# Reshaping an antibody's interface with a carrier domain

The starting design was an antibody Fv set against a carrier domain-containing protein from a Gammaproteobacteria bacterium.

Target: MNSIDNIKSRLMALCEEYEVFGDASPSLYVSADLIEHGLIDSMTTVYIQEILHEHFSLDIPPELFVLELRTMDALAKYVHTAMPA

Starting design: VH: DVQLQESGPSLVKPSQTLSLTCSVTGDSVTRGRWSWIRKFPGNRLEYMGYVHRKGSTRYNPSLKSRISITRDTSKNQYYLDLNSVTTEDTATYYCANGSQSYWGQGTLVTVSA VL: DIVLTQSPATLSVTPGNSVSLSCRASQSVYNFLHWYQQKSHESPRLLIKAATTLESGIPSRFSGSGSGTDFTLSINSVETEDFGMYFCQQRYWNHSTFGGGTKLEIK

Computed backbone of the complex, before any changes:
């Protein structure tokens, strides 16, 4: 079953595997505000959207990253609530 | 598929620079990260550092004054230079891709007078 | 630096029995912990990525568990080809580190 912690773990592993945040190590993005640390841009959001589509069957509008989904925890919580039961 | 192969001298004298080449086939050194790792006598592994697809590098802090990792994208190769070696640098040197899912065969480098 | 402590240093086992190998991190590495096997005269071989994910081509008798600071590699029904060194590696921090290794040998 996909708990929030399990979803976060899956997202973190995928972000590392596909180098979503470029050369940034996980220590920079696992718990940080991604906007404030300059880790969100047009390419990053595309990579995350592709991960959500391919691995979680979700499509999200890019404006959510700026407004709502600014941390890995927030992203995992969103995926948890949006996935079918 | 992806293959990596180390080449360079097997014997280096103290105080000299150890220089190794990793030749990559099946992938491009312009993608991802490309690493050097060594294994000391006694089975201890040490991550030495990498060069990233954008040309930036990250080095083990214990080596940062002596290590340089560079690449030549036209030859699809990347290189290790370790300056001012001592007998403590005797090890088997491996090149590997960024996820360490592919490794070279390893090359033993002995530092001896 | 993040220190990875592997235990035991040596583990003697009769083929057919199961074993567990420990890796403990000095601080949380979340799930950015990977396991490798290295047999004599061979290069290291990736077994488990991201703490729990079995690498393609690795036998299902290998499994990984844990997160944060405490990690375990399990080998169910050890085979003669499994003897050798096992290393954990973290890729959470800017520079990666390896554990000291566990030698798996025949009893």
């Amino acid at each position: 079953m996909n708990s929030i912690d399990n979803i976060k773990s899956r997202l973190m592993a995928l972000c590392e595997e596909y180098e979503v945040f470029g050369d940034a190590s996980p220590s920079l993005y696992v718990s940080a505000d991604l906007i404030e640390h300059g880790l969100i841009d047009s390419m990053t959001t595309v990579y995350i959207q592709e991960i959500l589509h391919e691995h979680f069957s979700l499509d999200i509008p890019p404006e959510l990253f700026v407004l709502e989904l600014r941390t890995m925890d927030a992203l995992a919580k969103y995926v948890h609530t949006a996935m079918p039961a | 598929d992806v293959q990596l192969q180390e080449s360079g001298p097997s014997l280096v004298k103290p105080s000299q620079t150890l220089s190794l080449t990793c030749s990559v086939t099946g992938d491009s050194v312009t993608r991802g990260r490309w690493s050097w790792i060594r294994k000391f006598p006694g089975n201890r592994l040490e991550y030495m550092g990498y060069v990233h697809r954008k040309g930036s590098t990250r080095y083990n802090p214990s080596l940062k004054s002596r290590i340089s990792i560079t690449r030549d994208t036209s030859k699809n190769q990347y290189y290790l230079d370790l300056n001012s070696v001592t007998t403590e640098d005797t090890a088997t040197y491996y090149c590997a891709n960024g996820s360490q899912s592919y490794w070279g065969q390893g090359t033993l480098v002995t530092v001896s007078a | 630096d993040i220190v990875l402590t592997q235990s035991p240093a040596t583990l003697s086992v009769t083929p057919g029995n199961s074993v567990s190998l420990s890796c403990r991190a000095s601080q949380s590495v979340y799930n950015f912990l990977h396991w490798y096997q290295q047999k004599s005269h061979e290069s290291p071989r990736l077994l488990i990525k991201a703490a729990t994910t079995l690498e393609s081509g690795i036998p299902s008798r290998f499994s990984g568990s844990g997160s944060g600071t405490d990690f375990t590699l399990s080998i169910n029904s050890v085979e003669t080809e499994d003897f050798g060194m096992y290393f954990c590696q973290q890729r959470y921090w800017n520079h990666s580190t390896f554990g000291g290794g566990t030698k798996l040998e025949i009893k």

All structures and effects here came from computation, and none was confirmed by experiment. Numbering runs sequentially along each chain, not by an antibody scheme.

The binder's heavy chain faced an acidic target loop, pairing arginines with Glu19 and Asp23. Its light chain laid aromatic rings over the target's helical Met12, Pro26, Ser27 and Val30, and formed a salt bridge with Glu16. This design was the first reference, meaning the best so far, on which substitutions were made.

## 1. Light Asn31 and Phe32

Histidine went in place of light Asn31, which hydrogen-bonded to the target's Ser9 backbone, and proline in place of light Phe32, which lay against target Met12, Glu16, Pro26 and Val30. Once both were introduced, the predicted interaction weakened sharply. No reliable pose emerged. Losing the ring may have hollowed the interface, though neither substitution was isolated.

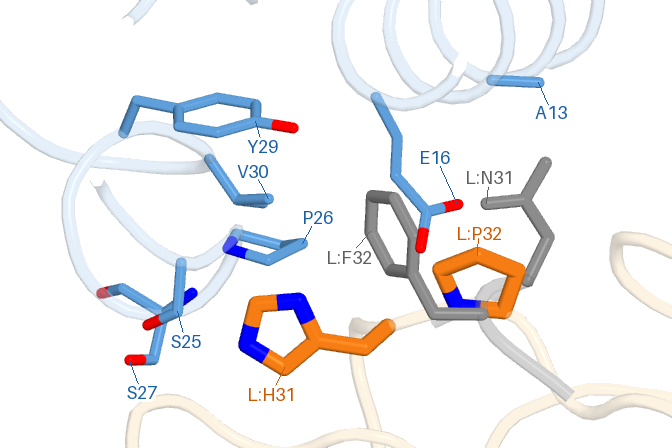
Proline in place of light Phe32 and histidine in place of light Asn31, overlaid on the earlier pose near target Glu16, Pro26 and Val30, with old side chains gray, new ones orange and target residues blue. Each close-up shows one of several predicted models, with close polar atoms joined by dashes; the text follows the consensus of the predictions, so the two can differ.

## 2. Heavy Arg33 and light Tyr92

This design had lysine in place of heavy Arg33, a salt-bridge partner of target Asp23, and arginine in place of light Tyr92, which covered target Pro26, Ser27 and Val30. The pair, placed in the reference, shifted predicted binding very unfavorably. The binder's position became uncertain, and either substitution could have been responsible.

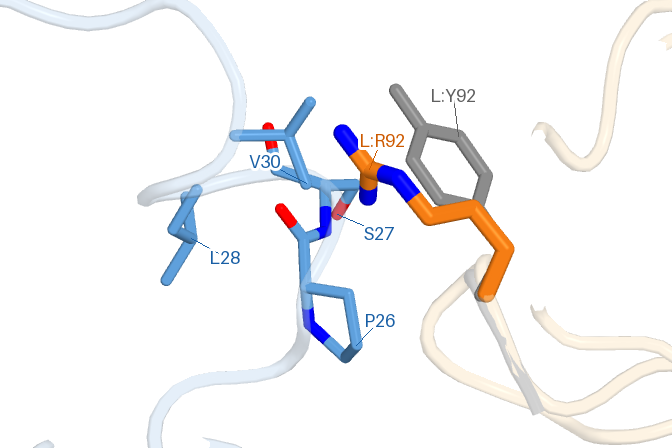
Arginine in place of light Tyr92, overlaid on the earlier pose beside target Pro26, Ser27 and Val30.

## 3. Heavy His52 and Ser99

Asparagine went in place of heavy His52, which hydrogen-bonded to target Glu19 and touched Asp23, and threonine in place of heavy Ser99, which had no consistent partner. This variant's modelled engagement with the target likely intensified, and it became the reference.

Asn52 hydrogen-bonded to target Asp23, while Thr99, with its extra methyl group, rested against target Glu17. Heavy Arg33 gained a backbone hydrogen bond to target Glu19, although Asp23 lost its packing with heavy Tyr50, hydrogen bond with heavy Ser56 and salt bridge with heavy Arg58. Either substitution might explain the net gain.

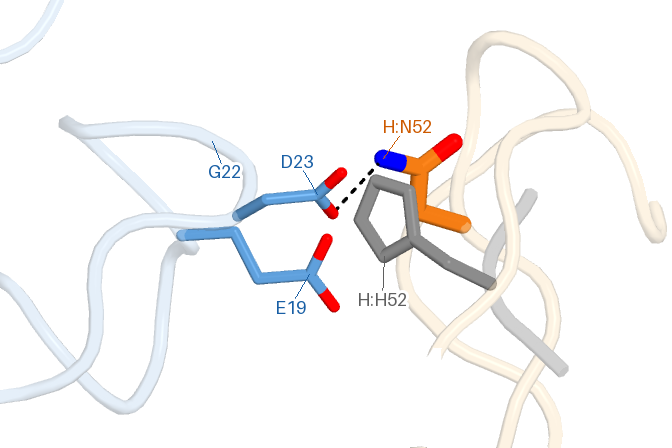
Asparagine in place of heavy His52, near target Glu19, Gly22 and Asp23.

## 4. Light Asn94

Next came arginine in place of light Asn94, which only grazed target Ser25 and Ser27 in the new reference. The substitution greatly reduced predicted affinity and left no dependable pose. A long, charged side chain perhaps could not fit beside these serines.

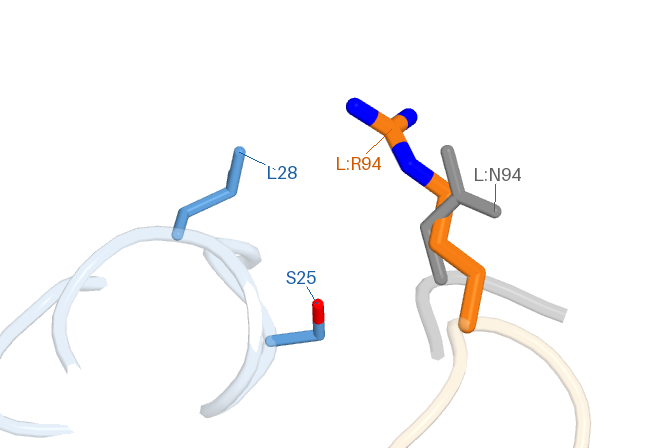
Arginine in place of light Asn94, near target Ser25 and Leu28.

## 5. Heavy Gly32 and light Asn94

Glutamine went in place of heavy Gly32, which brushed target Glu19, and histidine in place of light Asn94, beside target Ser25 and Ser27. Relative to the reference, these made a roughly equivalent predicted binder and were not kept. Both new residues stayed marginal, suggesting that position 94 accommodated histidine more easily than arginine.

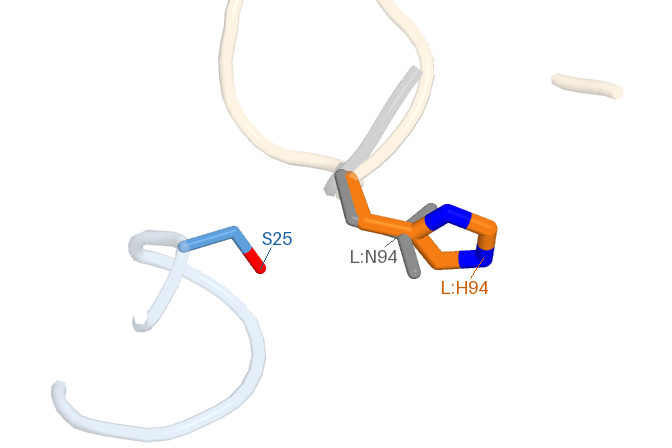
Histidine in place of light Asn94, beside target Ser25.

## 6. Heavy Tyr50

Serine was tried in place of heavy Tyr50, which hydrogen-bonded to target Asp23. As far as predicted binding went, this was detrimental. Serine made no lasting contact, probably being too short. Heavy Arg33 also lost hydrogen bonds to target Glu19 and Gly22, though light Tyr92 regained contact with target Val30.

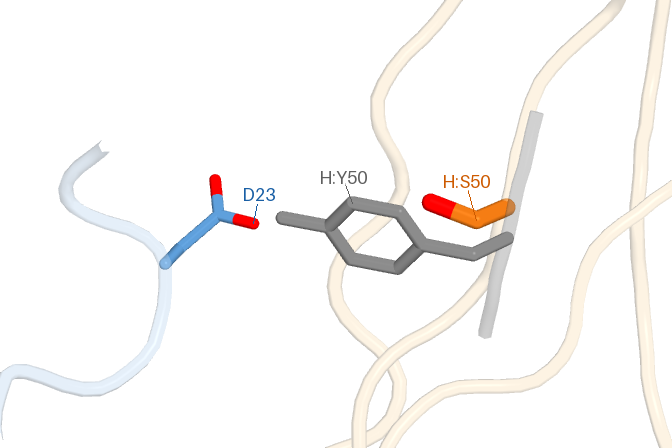
Serine in place of heavy Tyr50, with target Asp23.

## 7. Light Tyr30

This design had tryptophan in place of light Tyr30, which leaned on target Met12 and Val30. Once it was introduced, the computed interaction weakened. Tryptophan kept those partners and added target Lys8, so the contacts did not explain the loss.

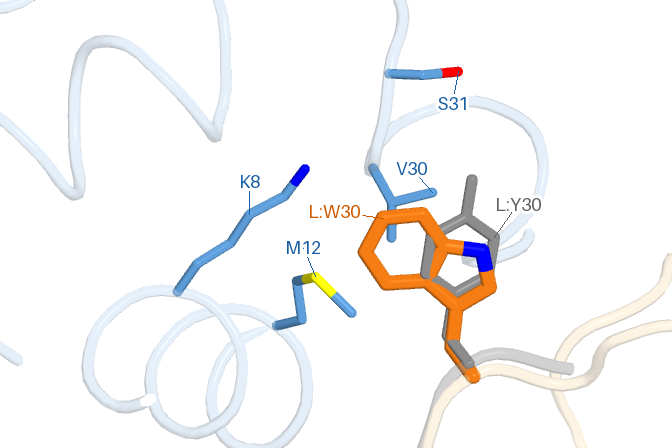
Tryptophan in place of light Tyr30, near target Lys8, Met12 and Val30.

## 8. Light Tyr92

Serine went in place of light Tyr92, which covered target Pro26 and Ser27 and bonded backbone to backbone with the latter. Placed in the reference, it shifted modelled binding strongly for the worse, and the pose was unresolved. Serine has the same backbone groups, so the missing ring was the likely cause.

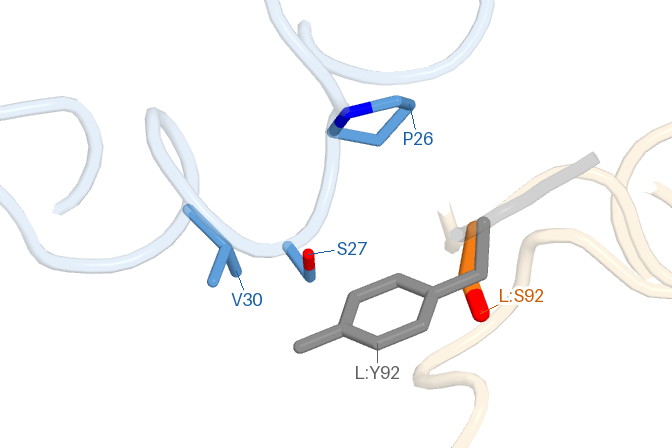
Serine in place of light Tyr92, near target Pro26, Ser27 and Val30.

## 9. Heavy Tyr50 and light Tyr92

Isoleucine stood in place of heavy Tyr50, a hydrogen-bond partner of target Asp23, and alanine in place of light Tyr92, which lay over target Pro26 and Ser27. The variant's predicted engagement likely faded steeply, with no trustworthy pose. Both changes plausibly contributed, since replacing either tyrosine alone had been costly.

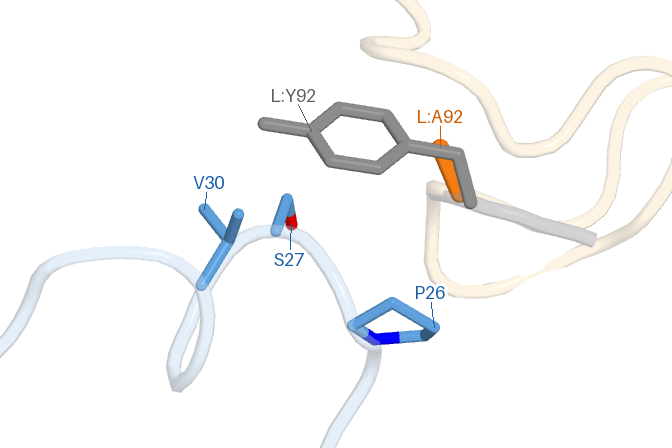
Alanine in place of light Tyr92, near target Pro26, Ser27 and Val30.

## 10. Heavy Arg53

Serine went in place of heavy Arg53, which formed a salt bridge with target Glu19 and hydrogen-bonded to its backbone. The substitution reduced expected affinity. Serine scarcely reached Glu19, suggesting that arginine's length and positive charge mattered.

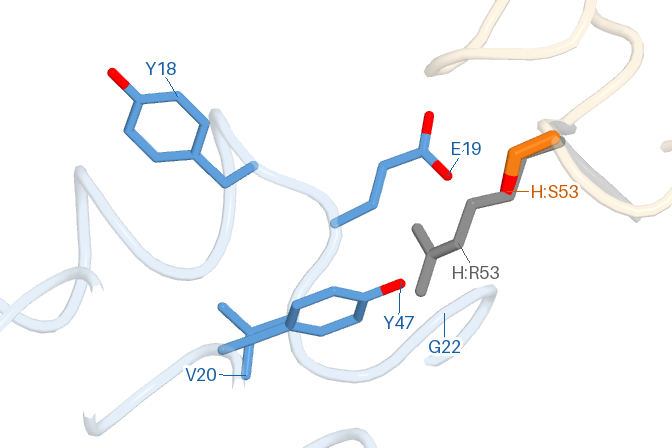
Serine in place of heavy Arg53, near target Tyr18, Glu19 and Val20.

## 11. Heavy Arg33

Tyrosine was tried in place of heavy Arg33, which lay against target Glu19 and made backbone-mediated hydrogen bonds with it and Gly22. Relative to the reference, this made a far poorer predicted binder that could not be placed reliably. A rigid, neutral ring probably suited the acidic loop less than a flexible cation.

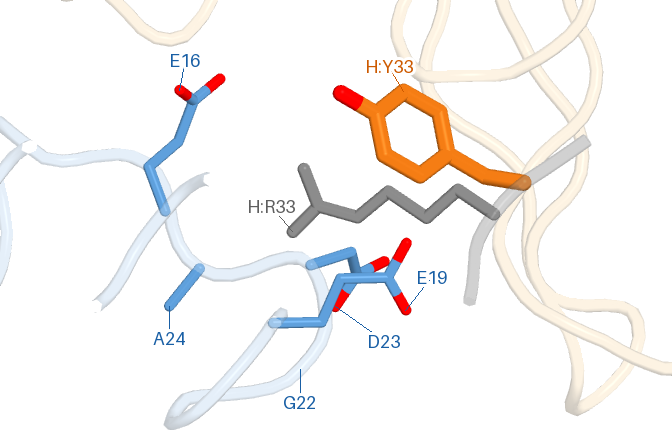
Tyrosine in place of heavy Arg33, near target Glu19, Gly22 and Asp23.

## 12. Light Asn31

This design had tyrosine in place of light Asn31, which hydrogen-bonded to the target's Ser9 backbone. For predicted binding, the change was severely detrimental. No convincing arrangement appeared, perhaps because the ring could not reproduce the small amide's close approach to the helix.

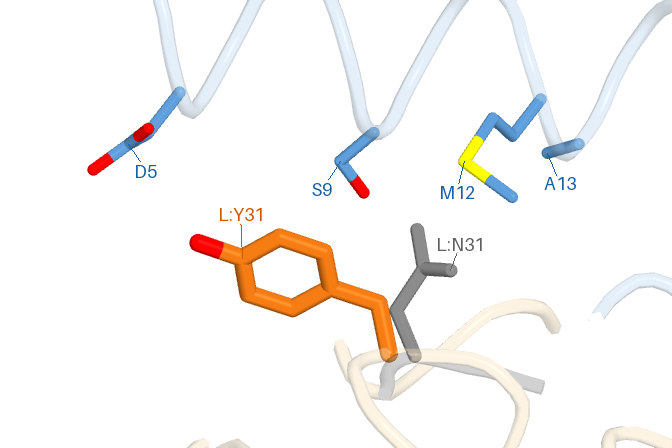
Tyrosine in place of light Asn31, near target Ser9, Met12 and Ala13.

## 13. Light Phe32

Tyrosine went in place of light Phe32, which nestled among target Met12, Glu16, Pro26 and Val30. Once it was introduced, the modelled interaction weakened drastically and the pose became doubtful. Tyrosine adds only a hydroxyl, so this largely nonpolar site probably lacked room or a partner for it.

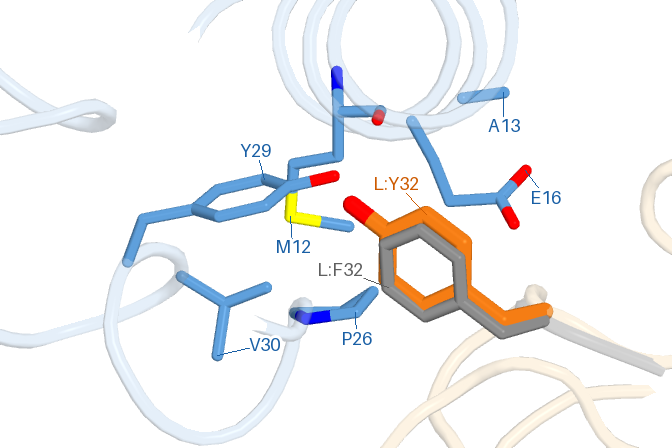
Tyrosine in place of light Phe32, overlaid on the earlier pose among target Met12, Glu16, Pro26 and Val30.

## 14. Light Trp93

Aspartate went in place of light Trp93, which rested on target Ser27. Placed in the reference, it shifted predicted binding favorably, and this design became the reference. Asp93 merely skimmed target Ser25 and Ser27, so contacts did not account for the gain. A small polar residue may have suited this polar edge better.

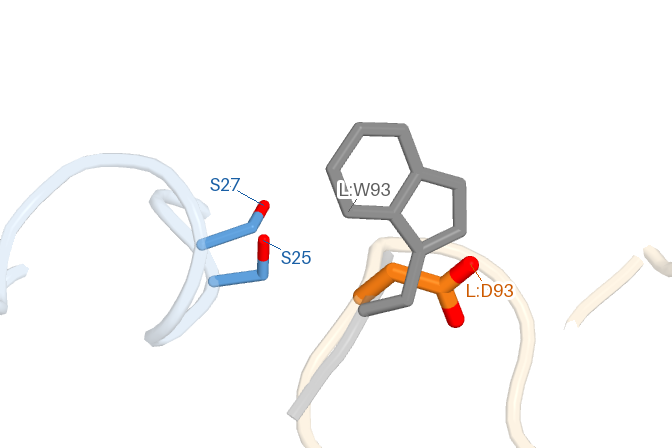
Aspartate in place of light Trp93, near target Ser25 and Ser27.

## 15. Light Asn31 and Arg91

Leucine stood in place of light Asn31, the partner of the target's Ser9 backbone, and threonine in place of light Arg91, which formed a salt bridge with target Glu16. This variant's computed engagement likely fell a long way.

Leu31 touched Ser9 without the hydrogen bond, and Thr91 only grazed target Pro26. Heavy-chain contacts with target Glu17 and Glu19 were lost, while others appeared, including a salt bridge from heavy Arg33 to target Asp23. The missing polar bonds probably mattered, but the substitutions' effects could not be separated.

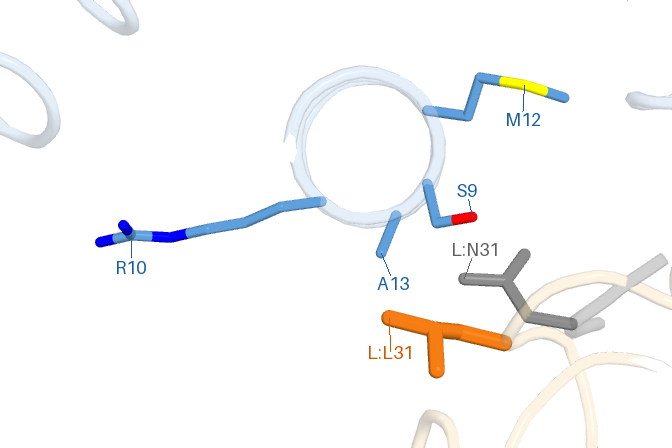
Leucine in place of light Asn31, near target Ser9, Met12 and Ala13.

## What this target wants from a binder

Design 14 was the best overall, carrying heavy Asn52, heavy Thr99 and light Asp93. It had a confidently modelled interface and was predicted to bind far better than the start.

Final design: VH: DVQLQESGPSLVKPSQTLSLTCSVTGDSVTRGRWSWIRKFPGNRLEYMGYVNRKGSTRYNPSLKSRISITRDTSKNQYYLDLNSVTTEDTATYYCANGTQSYWGQGTLVTVSA VL: DIVLTQSPATLSVTPGNSVSLSCRASQSVYNFLHWYQQKSHESPRLLIKAATTLESGIPSRFSGSGSGTDFTLSINSVETEDFGMYFCQQRYDNHSTFGGGTKLEIK

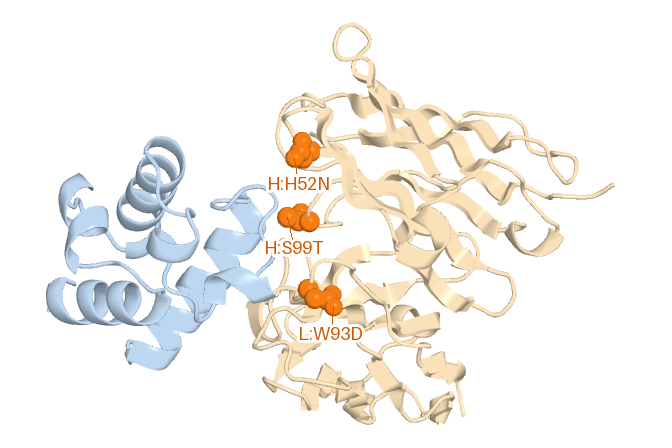
The final complex, with the target pale blue, the binder pale orange and the substituted side chains as orange spheres.

On the heavy chain, the predictions favored long, positive side chains at 33 and 53 facing target Glu19, and tyrosine at 50 reaching target Asp23. Asparagine at 52 and threonine at 99 were favored as a pair.

On the light chain, they favored tyrosines at 30 and 92 and phenylalanine at 32 over the helical patch, with a small amide at 31 and aspartate rather than tryptophan at 93. Light Arg91 appeared worth keeping opposite target Glu16, though it was never changed alone.

The predictions argued against shortening heavy Tyr50, heavy Arg53 or light Tyr92, putting tyrosine at heavy 33 or arginine at light 94, and enlarging light 30, 31 or 32, where even the hydroxyl added to Phe32 was costly.